The target is the bacteriocin-protection protein from the Terrabacteria group.

Target sequence: MKSGDIYPTLAFATQQDWETWLEQHHGEARGVWVKLAKKGVALSSITYAEAVEGALCYGWIDGQAASYDAQYWLQKFTPRGPRSHWSQTNRAKVGALQAAGKMRAAGLRQVALAQADGRWER

Starting binder sequence: MKKISEKRAEELIEIFEKKLGYELIEDVWKELAKKLSEAGFSNKEVLSLFENYGFETALAYAEEKIEELKQ

Folding the sequences together gives this model.
């Protein structure tokens, strides 16, 4: 949809800030460009690993990366679609997140959908 | 037709890291390079994956392809 292509570009200083945004927006937002600090830049920013972890908790997935400026690069995150892929690494991370009590209902629903249609056992 | 070597896949990951300016943990991305080579992707196919997808999604595509090859 061309009229809905524009995603907000946001920075998150902490993983909690990212998770708070996801809690508020995961069910309605179509995506977000997450600003991640470049190597050697002295700015508070979540890491790619932290962004992936939060996305897993809320049923979101990493997409395209892009250049931005001297301080940040961008990583797109979107809701998982009905045929989104699950890596062995992400499946293991979900297990750990669930044991830690961090998985949210939206993330668990995406896991259940993947289990039901055979994507999880791949 | 020629599948990408593990060493060449690592080089492509480093090129994208340098181009975009992001920080990678080497051990995390060595597994991706191994999987891309094992999946039999060409150099061109790996470039396409990185132009269109994040590394976790590229890893998932590689794993799916490896599973298909076992069948």
């Amino acid at each position: 949809m061309k009229s809905g292509d524009i995603y907000p570009t946001l920075a998150f200083a902490t993983q909690q800030d990212w998770e708070t945004w996801l809690e508020q927006h995961h069910g309605e937002a179509r995506g977000v460009w997450v600003k991640l600090a470049k190597k050697g830049v002295a700015l508070s920013s979540i890491t790619y690993a932290e962004a992936v972890e939060g996305a897993l908790c809320y049923g979101w997935i990493d997409g395209q990366a892009a250049s931005y400026d001297a301080q940040y690069w961008l990583q797109k995150f979107t809701p998982r679609g009905p045929r989104s892929h699950w890596s062995q690494t992400n499946r293991a991370k979900v297990g750990a997140l669930q044991a830690a009590g961090k998985m949210r209902a939206a993330g668990l629903r995406q896991v259940a959908l993947a289990q039901a249609d055979g994507r999880w056992e791949r | 037709m020629k599948k990408i070597s593990e060493k060449r896949a690592e080089e492509l990951i480093e090129i994208f890291e340098k181009k975009l300016g992001y920080e990678l943990i080497e051990d995390v991305w060595k597994e991706l390079a191994k999987k891309l080579s094992e999946a039999g992707f060409s150099n061109k196919e790996v470039l396409s994956l990185f132009e269109n997808y994040g590394f976790e999604t590229a890893l998932a595509y590689a794993e799916e392809k490896i599973e298909e090859l076992k069948q």

All structures and effects on binding described here are computational predictions, not measurements.

What happens when the starting binder takes Y to G at position 22, E to R at 23, E to K at 51 and E to L at 63?

The variant underperforms in silico, so the start remains the template, the design on which further substitutions are made. There, binder loop residues Y22 and E23 rest against target W73 and K39, while E51 and E63 hydrogen-bond to target Q64 and Q88. The variant cannot be placed reliably on the target, and no single substitution can be blamed.

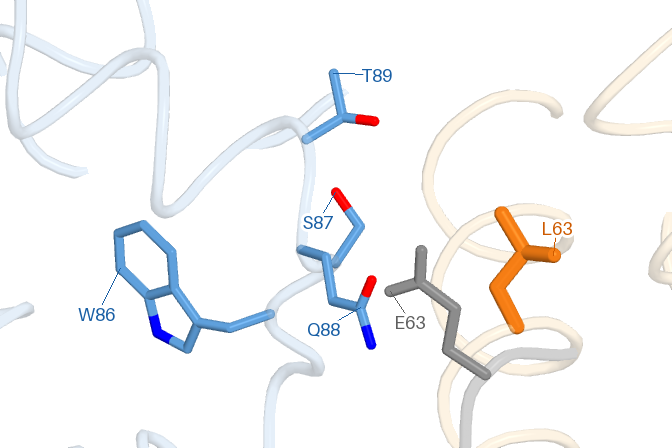
E to L at position 63 is shown near target S87 and Q88, with the old side chain gray, the new one orange and target residues blue. The close-ups each come from a single predicted structure, whose polar contacts are dashed; the text goes by what most predictions agree on, which may be fewer bonds.

How does the binder fare with G to Q at position 21, K to H at 35, E to R at 56 and A to Q at 60?

This set is computed to be unfavorable. In the template's fourth helix, E56 forms a salt bridge with target K93, and A60 lies against target H85 and S87. Reversing that charge or crowding that surface could hurt, but the variant's position is too uncertain to tell.

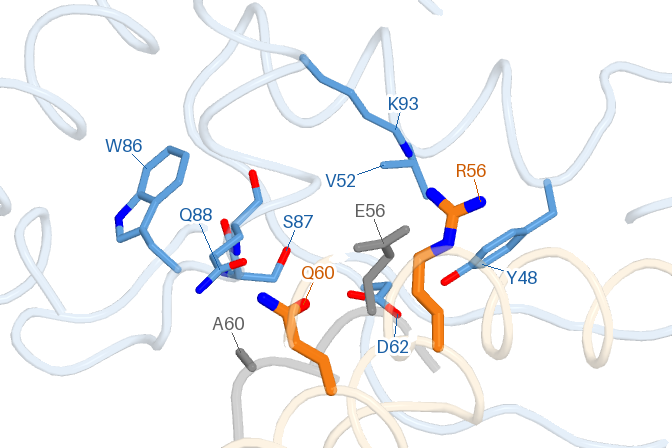
E to R at position 56 and A to Q at 60 appear with target D62, S87 and K93.

What does F to V at position 55 do on its own?

It outperforms the start in silico and gives the new template. Both residues, at the beginning of the fourth helix, hydrogen-bond through their backbone to target D62. Elsewhere, binder Y22 and I25 take over contact with target K39 from G21 and E23, and T57 loses a bond to the target's D62 backbone. The smaller valine may let the binder settle differently.

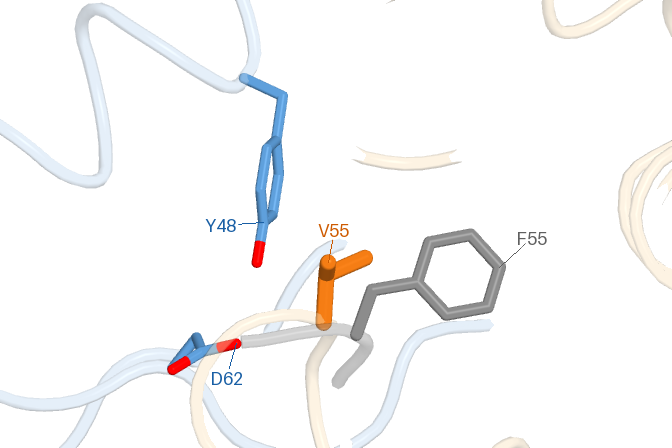
F to V at position 55 is drawn beside target Y48 and D62.

What about E to D at position 26, Y to W at 53, A to L at 60 and E to A at 64?

The variant underperforms by a wide margin in silico and is dropped. Of these binder residues, only A60 sits firmly against the target, at H85. Leucine may be too large there, though with simultaneous changes and no dependable model of the complex, that remains a guess.

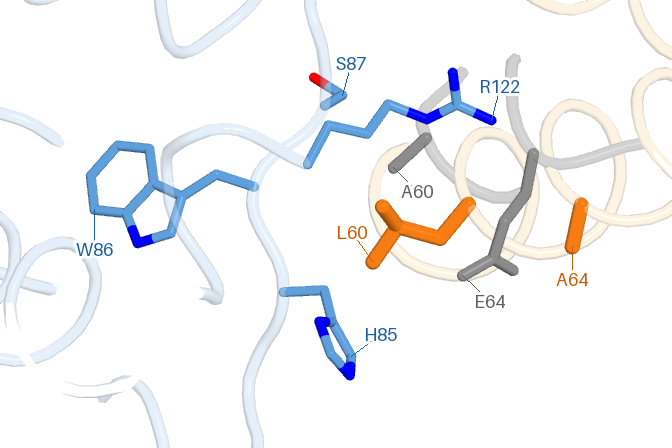
A to L at position 60 and E to A at 64 are shown with target H85, S87 and R122.

How does V to P at position 55 compare with the template?

Proline is computed to be unfavorable, and valine stays. The new ring touches target Y48, but the backbone hydrogen bond to target D62 disappears, as does the contact between binder Y22 and target K39. Proline has no backbone NH to donate, which probably accounts for the setback.

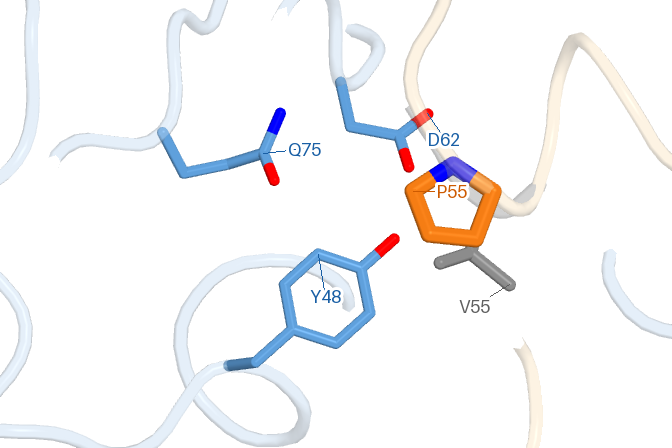
V to P at position 55 appears near target Y48, D62 and Q75.

What follows from E to D at position 23, V to F at 55, T to D at 57 and A to D at 60?

The combination is computed to be strongly unfavorable. It restores the less favored phenylalanine and adds acids to a binder helix that lies by target D62, one replacing the alanine against target H85. Charge repulsion is plausible, but no trustworthy arrangement emerges to confirm it.

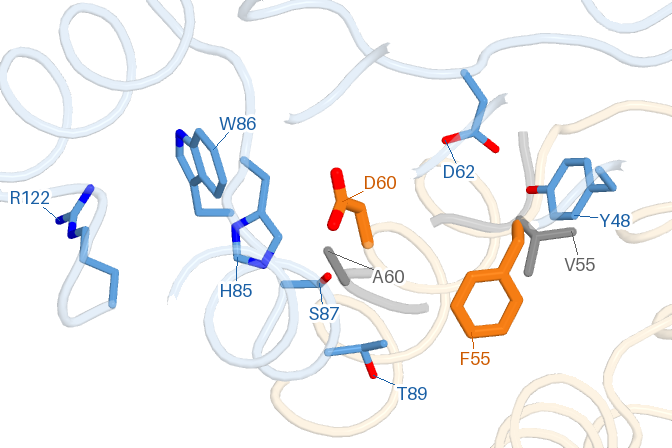
A to D at position 60 and V to F at 55 are drawn with target Y48, D62 and H85.

And Y to A at position 22, E to P at 23, I to P at 25 and E to D at 64?

This variant outperforms the template in silico and replaces it. Binder A22 keeps the contact with target W73 but gives up K38 and K39. P25 meets target Y48 where isoleucine met K39, and neighboring L24 gains both Y48 and W73, although binder W29 loses W73. On the fourth helix, D64 forms a salt bridge with target R122. The loop's closer fit to aromatic residues and the new charge pair may both contribute.

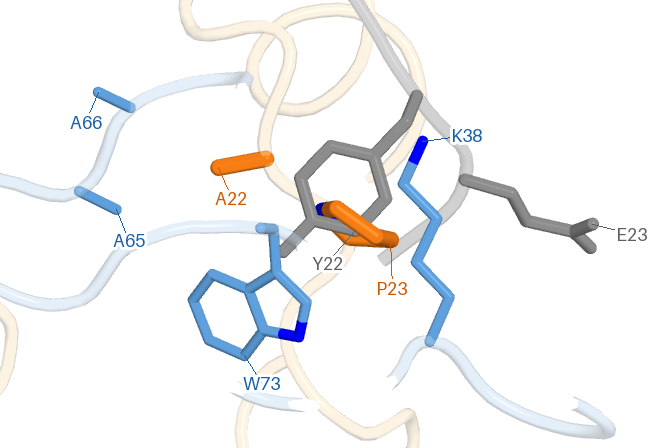
Y to A at position 22 and E to P at 23 are shown with target K38, A65 and W73.

What is the effect of L to S at position 20, E to H at 26, F to S at 50 and E to Q at 56?

In silico, the variant underperforms heavily. Binder E56 now has a salt bridge with target R80 and hydrogen bonds to S87 and N90. Neutral glutamine keeps N90 and reaches target Y48, but loses R80 and S87. The missing charge is a likely cause, though the serines also remove hydrophobic side chains from the binder's first and third helices.

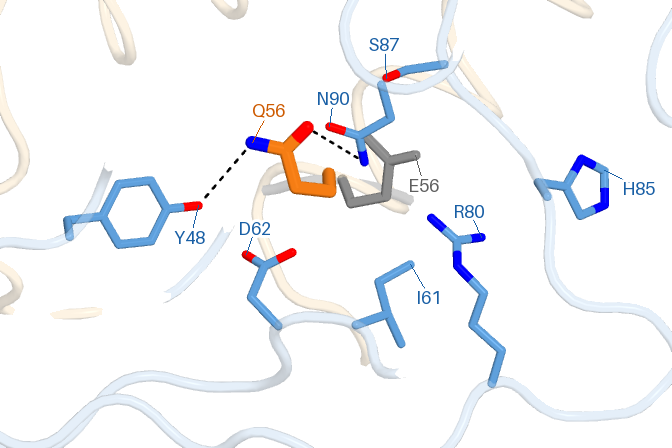
E to Q at position 56 appears among target Y48, R80, S87 and N90.

What if A to Y at position 22 is the only change?

The return to tyrosine is computed to be unfavorable. Either residue contacts target W73, but with tyrosine, binder V28 loses touch with target Y48. The larger ring may disturb how the loop sits, and alanine is retained.

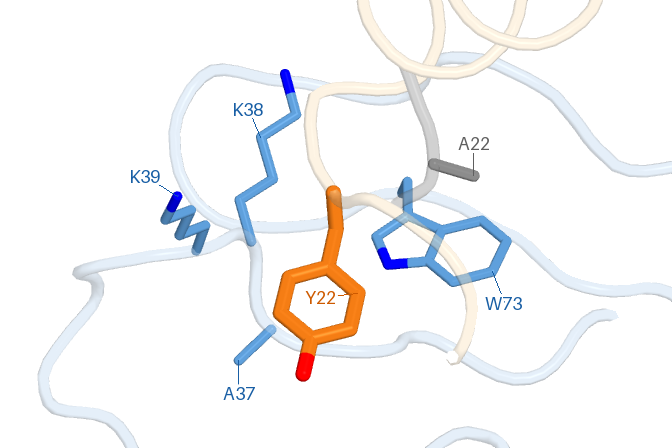
A to Y at position 22 is drawn near target K38, K39 and W73.

How does T to S at position 57 turn out?

It underperforms markedly in silico. Binder T57 leans on target H85, whereas serine only grazes I61. Binder V28 also loses target Y48, although G54 gains a backbone bond to target G63. Since both side chains carry a hydroxyl, threonine's methyl group seems to matter for seating this helix.

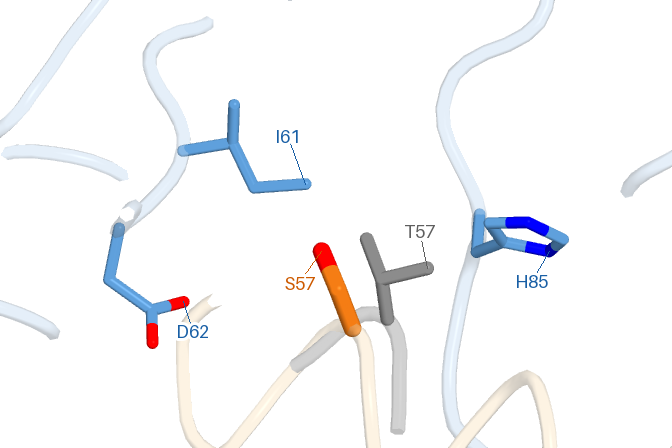
T to S at position 57 is shown beside target I61, D62 and H85.

What comes of G to N at position 54, E to Y at 56, A to T at 60 and E to Y at 63?

These substitutions are computed to be highly unfavorable. They remove the binder glutamates that bond to target R80, S87, N90 and Q88, and enlarge small residues close to the target. Lost polar bonds and crowding could both matter, but the prediction settles on no clear complex.

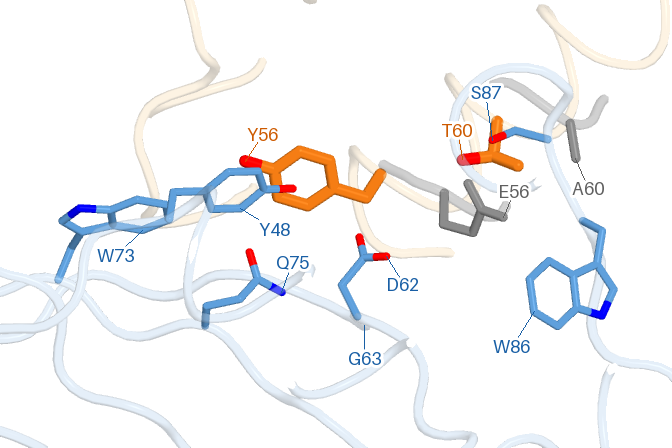
E to Y at position 56 and A to T at 60 appear with target Y48, D62, W86 and S87.

Where does Y to E at position 53 leave the design?

It underperforms the template in silico. Both residues, at the end of the third helix, only skim target G63 and Q64, but binder E51 loses its backbone hydrogen bond to Q64. Glutamate also approaches target D62, so an acid may be unwelcome here.

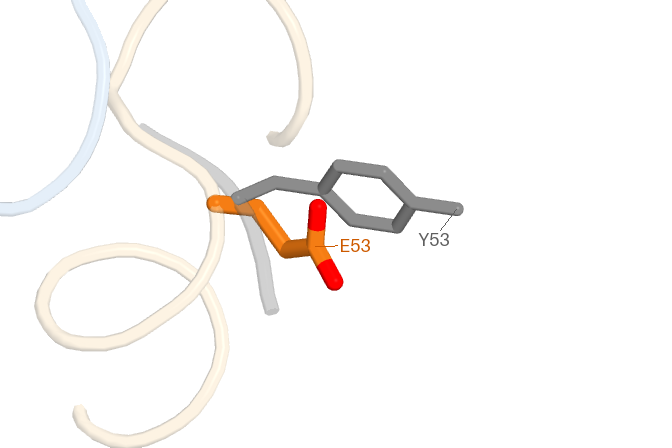
Y to E at position 53 is shown, with no target residue close enough to draw.

How about E to T at position 63?

This single substitution is computed to be very unfavorable. Binder E63 lies along target S87 and Q88 and hydrogen-bonds to the Q88 backbone. Threonine is shorter, uncharged and less suited to a helix. Any of these could matter, as the variant has no reliable placement to inspect.

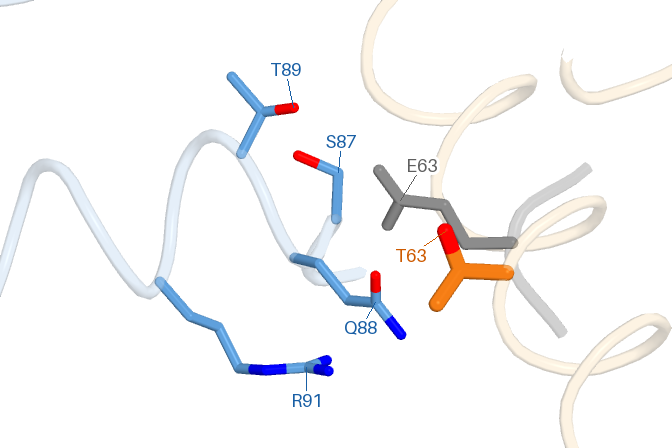
E to T at position 63 is drawn with target S87, Q88, T89 and R91.

What does P to L at position 23 bring?

Leucine outperforms proline in silico and joins the template. Proline only brushes target W73, while leucine nestles against both W73 and K38, although binder A22 loosens its own contact with W73. A longer hydrophobic side chain probably suits the tryptophan ring and the lysine's carbon chain.

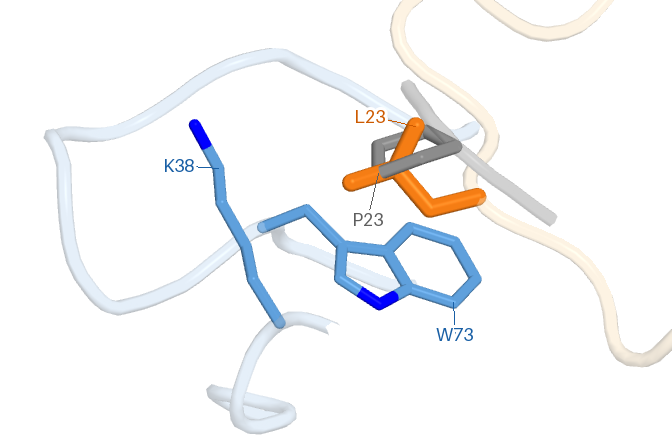
P to L at position 23 appears beside target K38 and W73.

With leucine next door, how does A to Y at position 22 fare?

The variant underperforms in silico, so alanine stays. Tyrosine makes firmer contact with target A65, where alanine lightly touches A65 and W73. These contacts do not explain the result, but it agrees with the earlier comparison at this position.

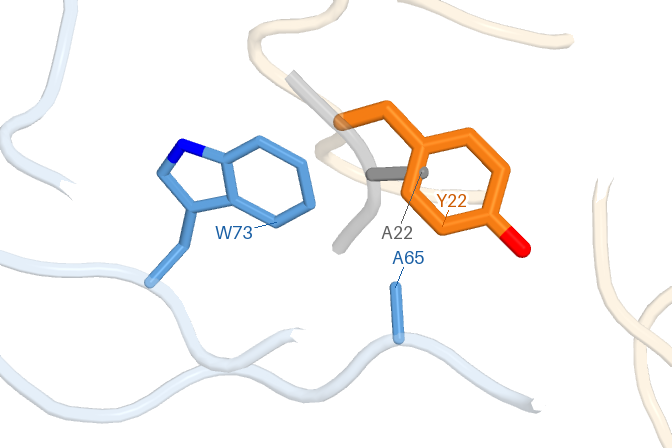
A to Y at position 22 is shown with target A65 and W73.

What happens with G to Y at position 21?

The substitution is computed to be unfavorable. Glycine lies loosely by target A65, A66, S67 and W73, and tyrosine makes only glancing contact with Q64 and A65. Binder L20 and A60 gain contacts, evidently without compensating. The loop may need a backbone shape that glycine adopts more easily.

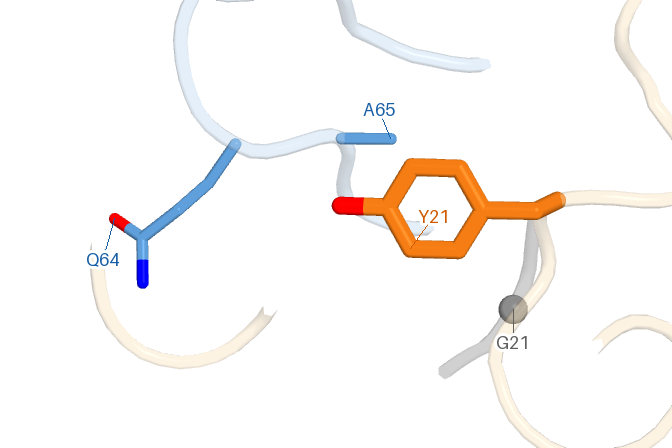
G to Y at position 21 is drawn near target Q64 and A65.

What is the result of F to Y at position 50?

It is computed to be favorable and is carried forward. Phenylalanine, in the third helix, hardly reaches target Q64, whereas tyrosine rests on target A65 and hydrogen-bonds to Q75. Nearby, binder L20 gains target A66, and G21 and A22 engage W73 as L23 releases it. The contacts of binder V28 with target Y48 and of E51 with Q64 are lost. The added hydroxyl probably anchors the ring.

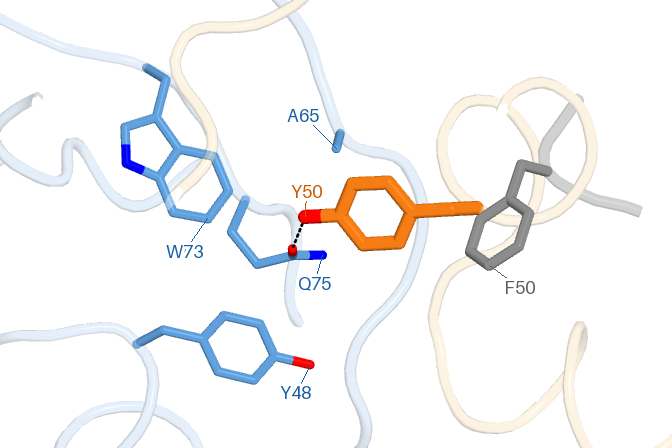
F to Y at position 50 appears among target Y48, A65, W73 and Q75.

Which design comes out best overall?

It is this last template, which far outperforms the start in silico. It differs from the start in carrying A22, L23, P25, Y50, V55 and D64.

Final binder sequence: MKKISEKRAEELIEIFEKKLGALLPEDVWKELAKKLSEAGFSNKEVLSLYENYGVETALAYAEDKIEELKQ

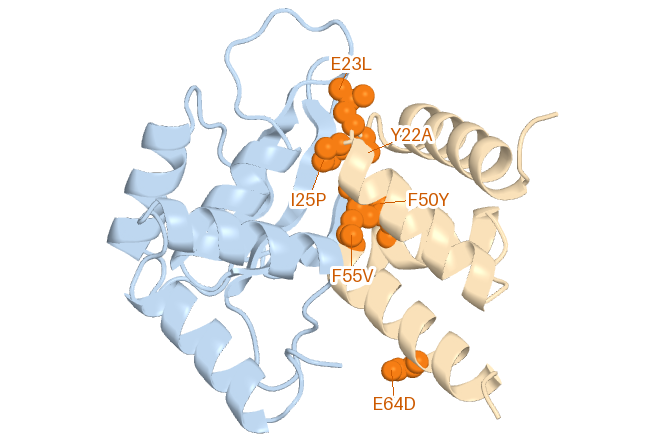
The whole final complex shows the target in pale blue and the binder in pale orange, with side chains that differ from the start as orange spheres.

What, then, does this target want from a binder?

The predictions favor a fourth helix seated against target D62 and the stretch from H85 to N90. On the binder, that means a compact valine at 55 with its backbone NH available, and a glutamate at 56 to reach target R80, S87 and N90. Threonine is preferred at 57, and glutamate at 63, which hydrogen-bonds to target H85 in the final model. A small residue appears to suit 60, although positions 56 and 60 change only alongside others.

In the binder's loop, the predictions favor small residues at 21 and 22 beside target W73, followed by nonpolar residues at 23 to 25 against target K38, K39 and Y48. At 50, they favor an aromatic ring with a hydroxyl for target Q75. Binder D27 and E31 add polar links to target K93 and T89, though no variant tests them.

The predictions argue against tyrosine at binder positions 21 or 22, glutamate at 53, and proline or phenylalanine at 55. Among single substitutions, they weigh most heavily against serine at 57 and threonine at 63.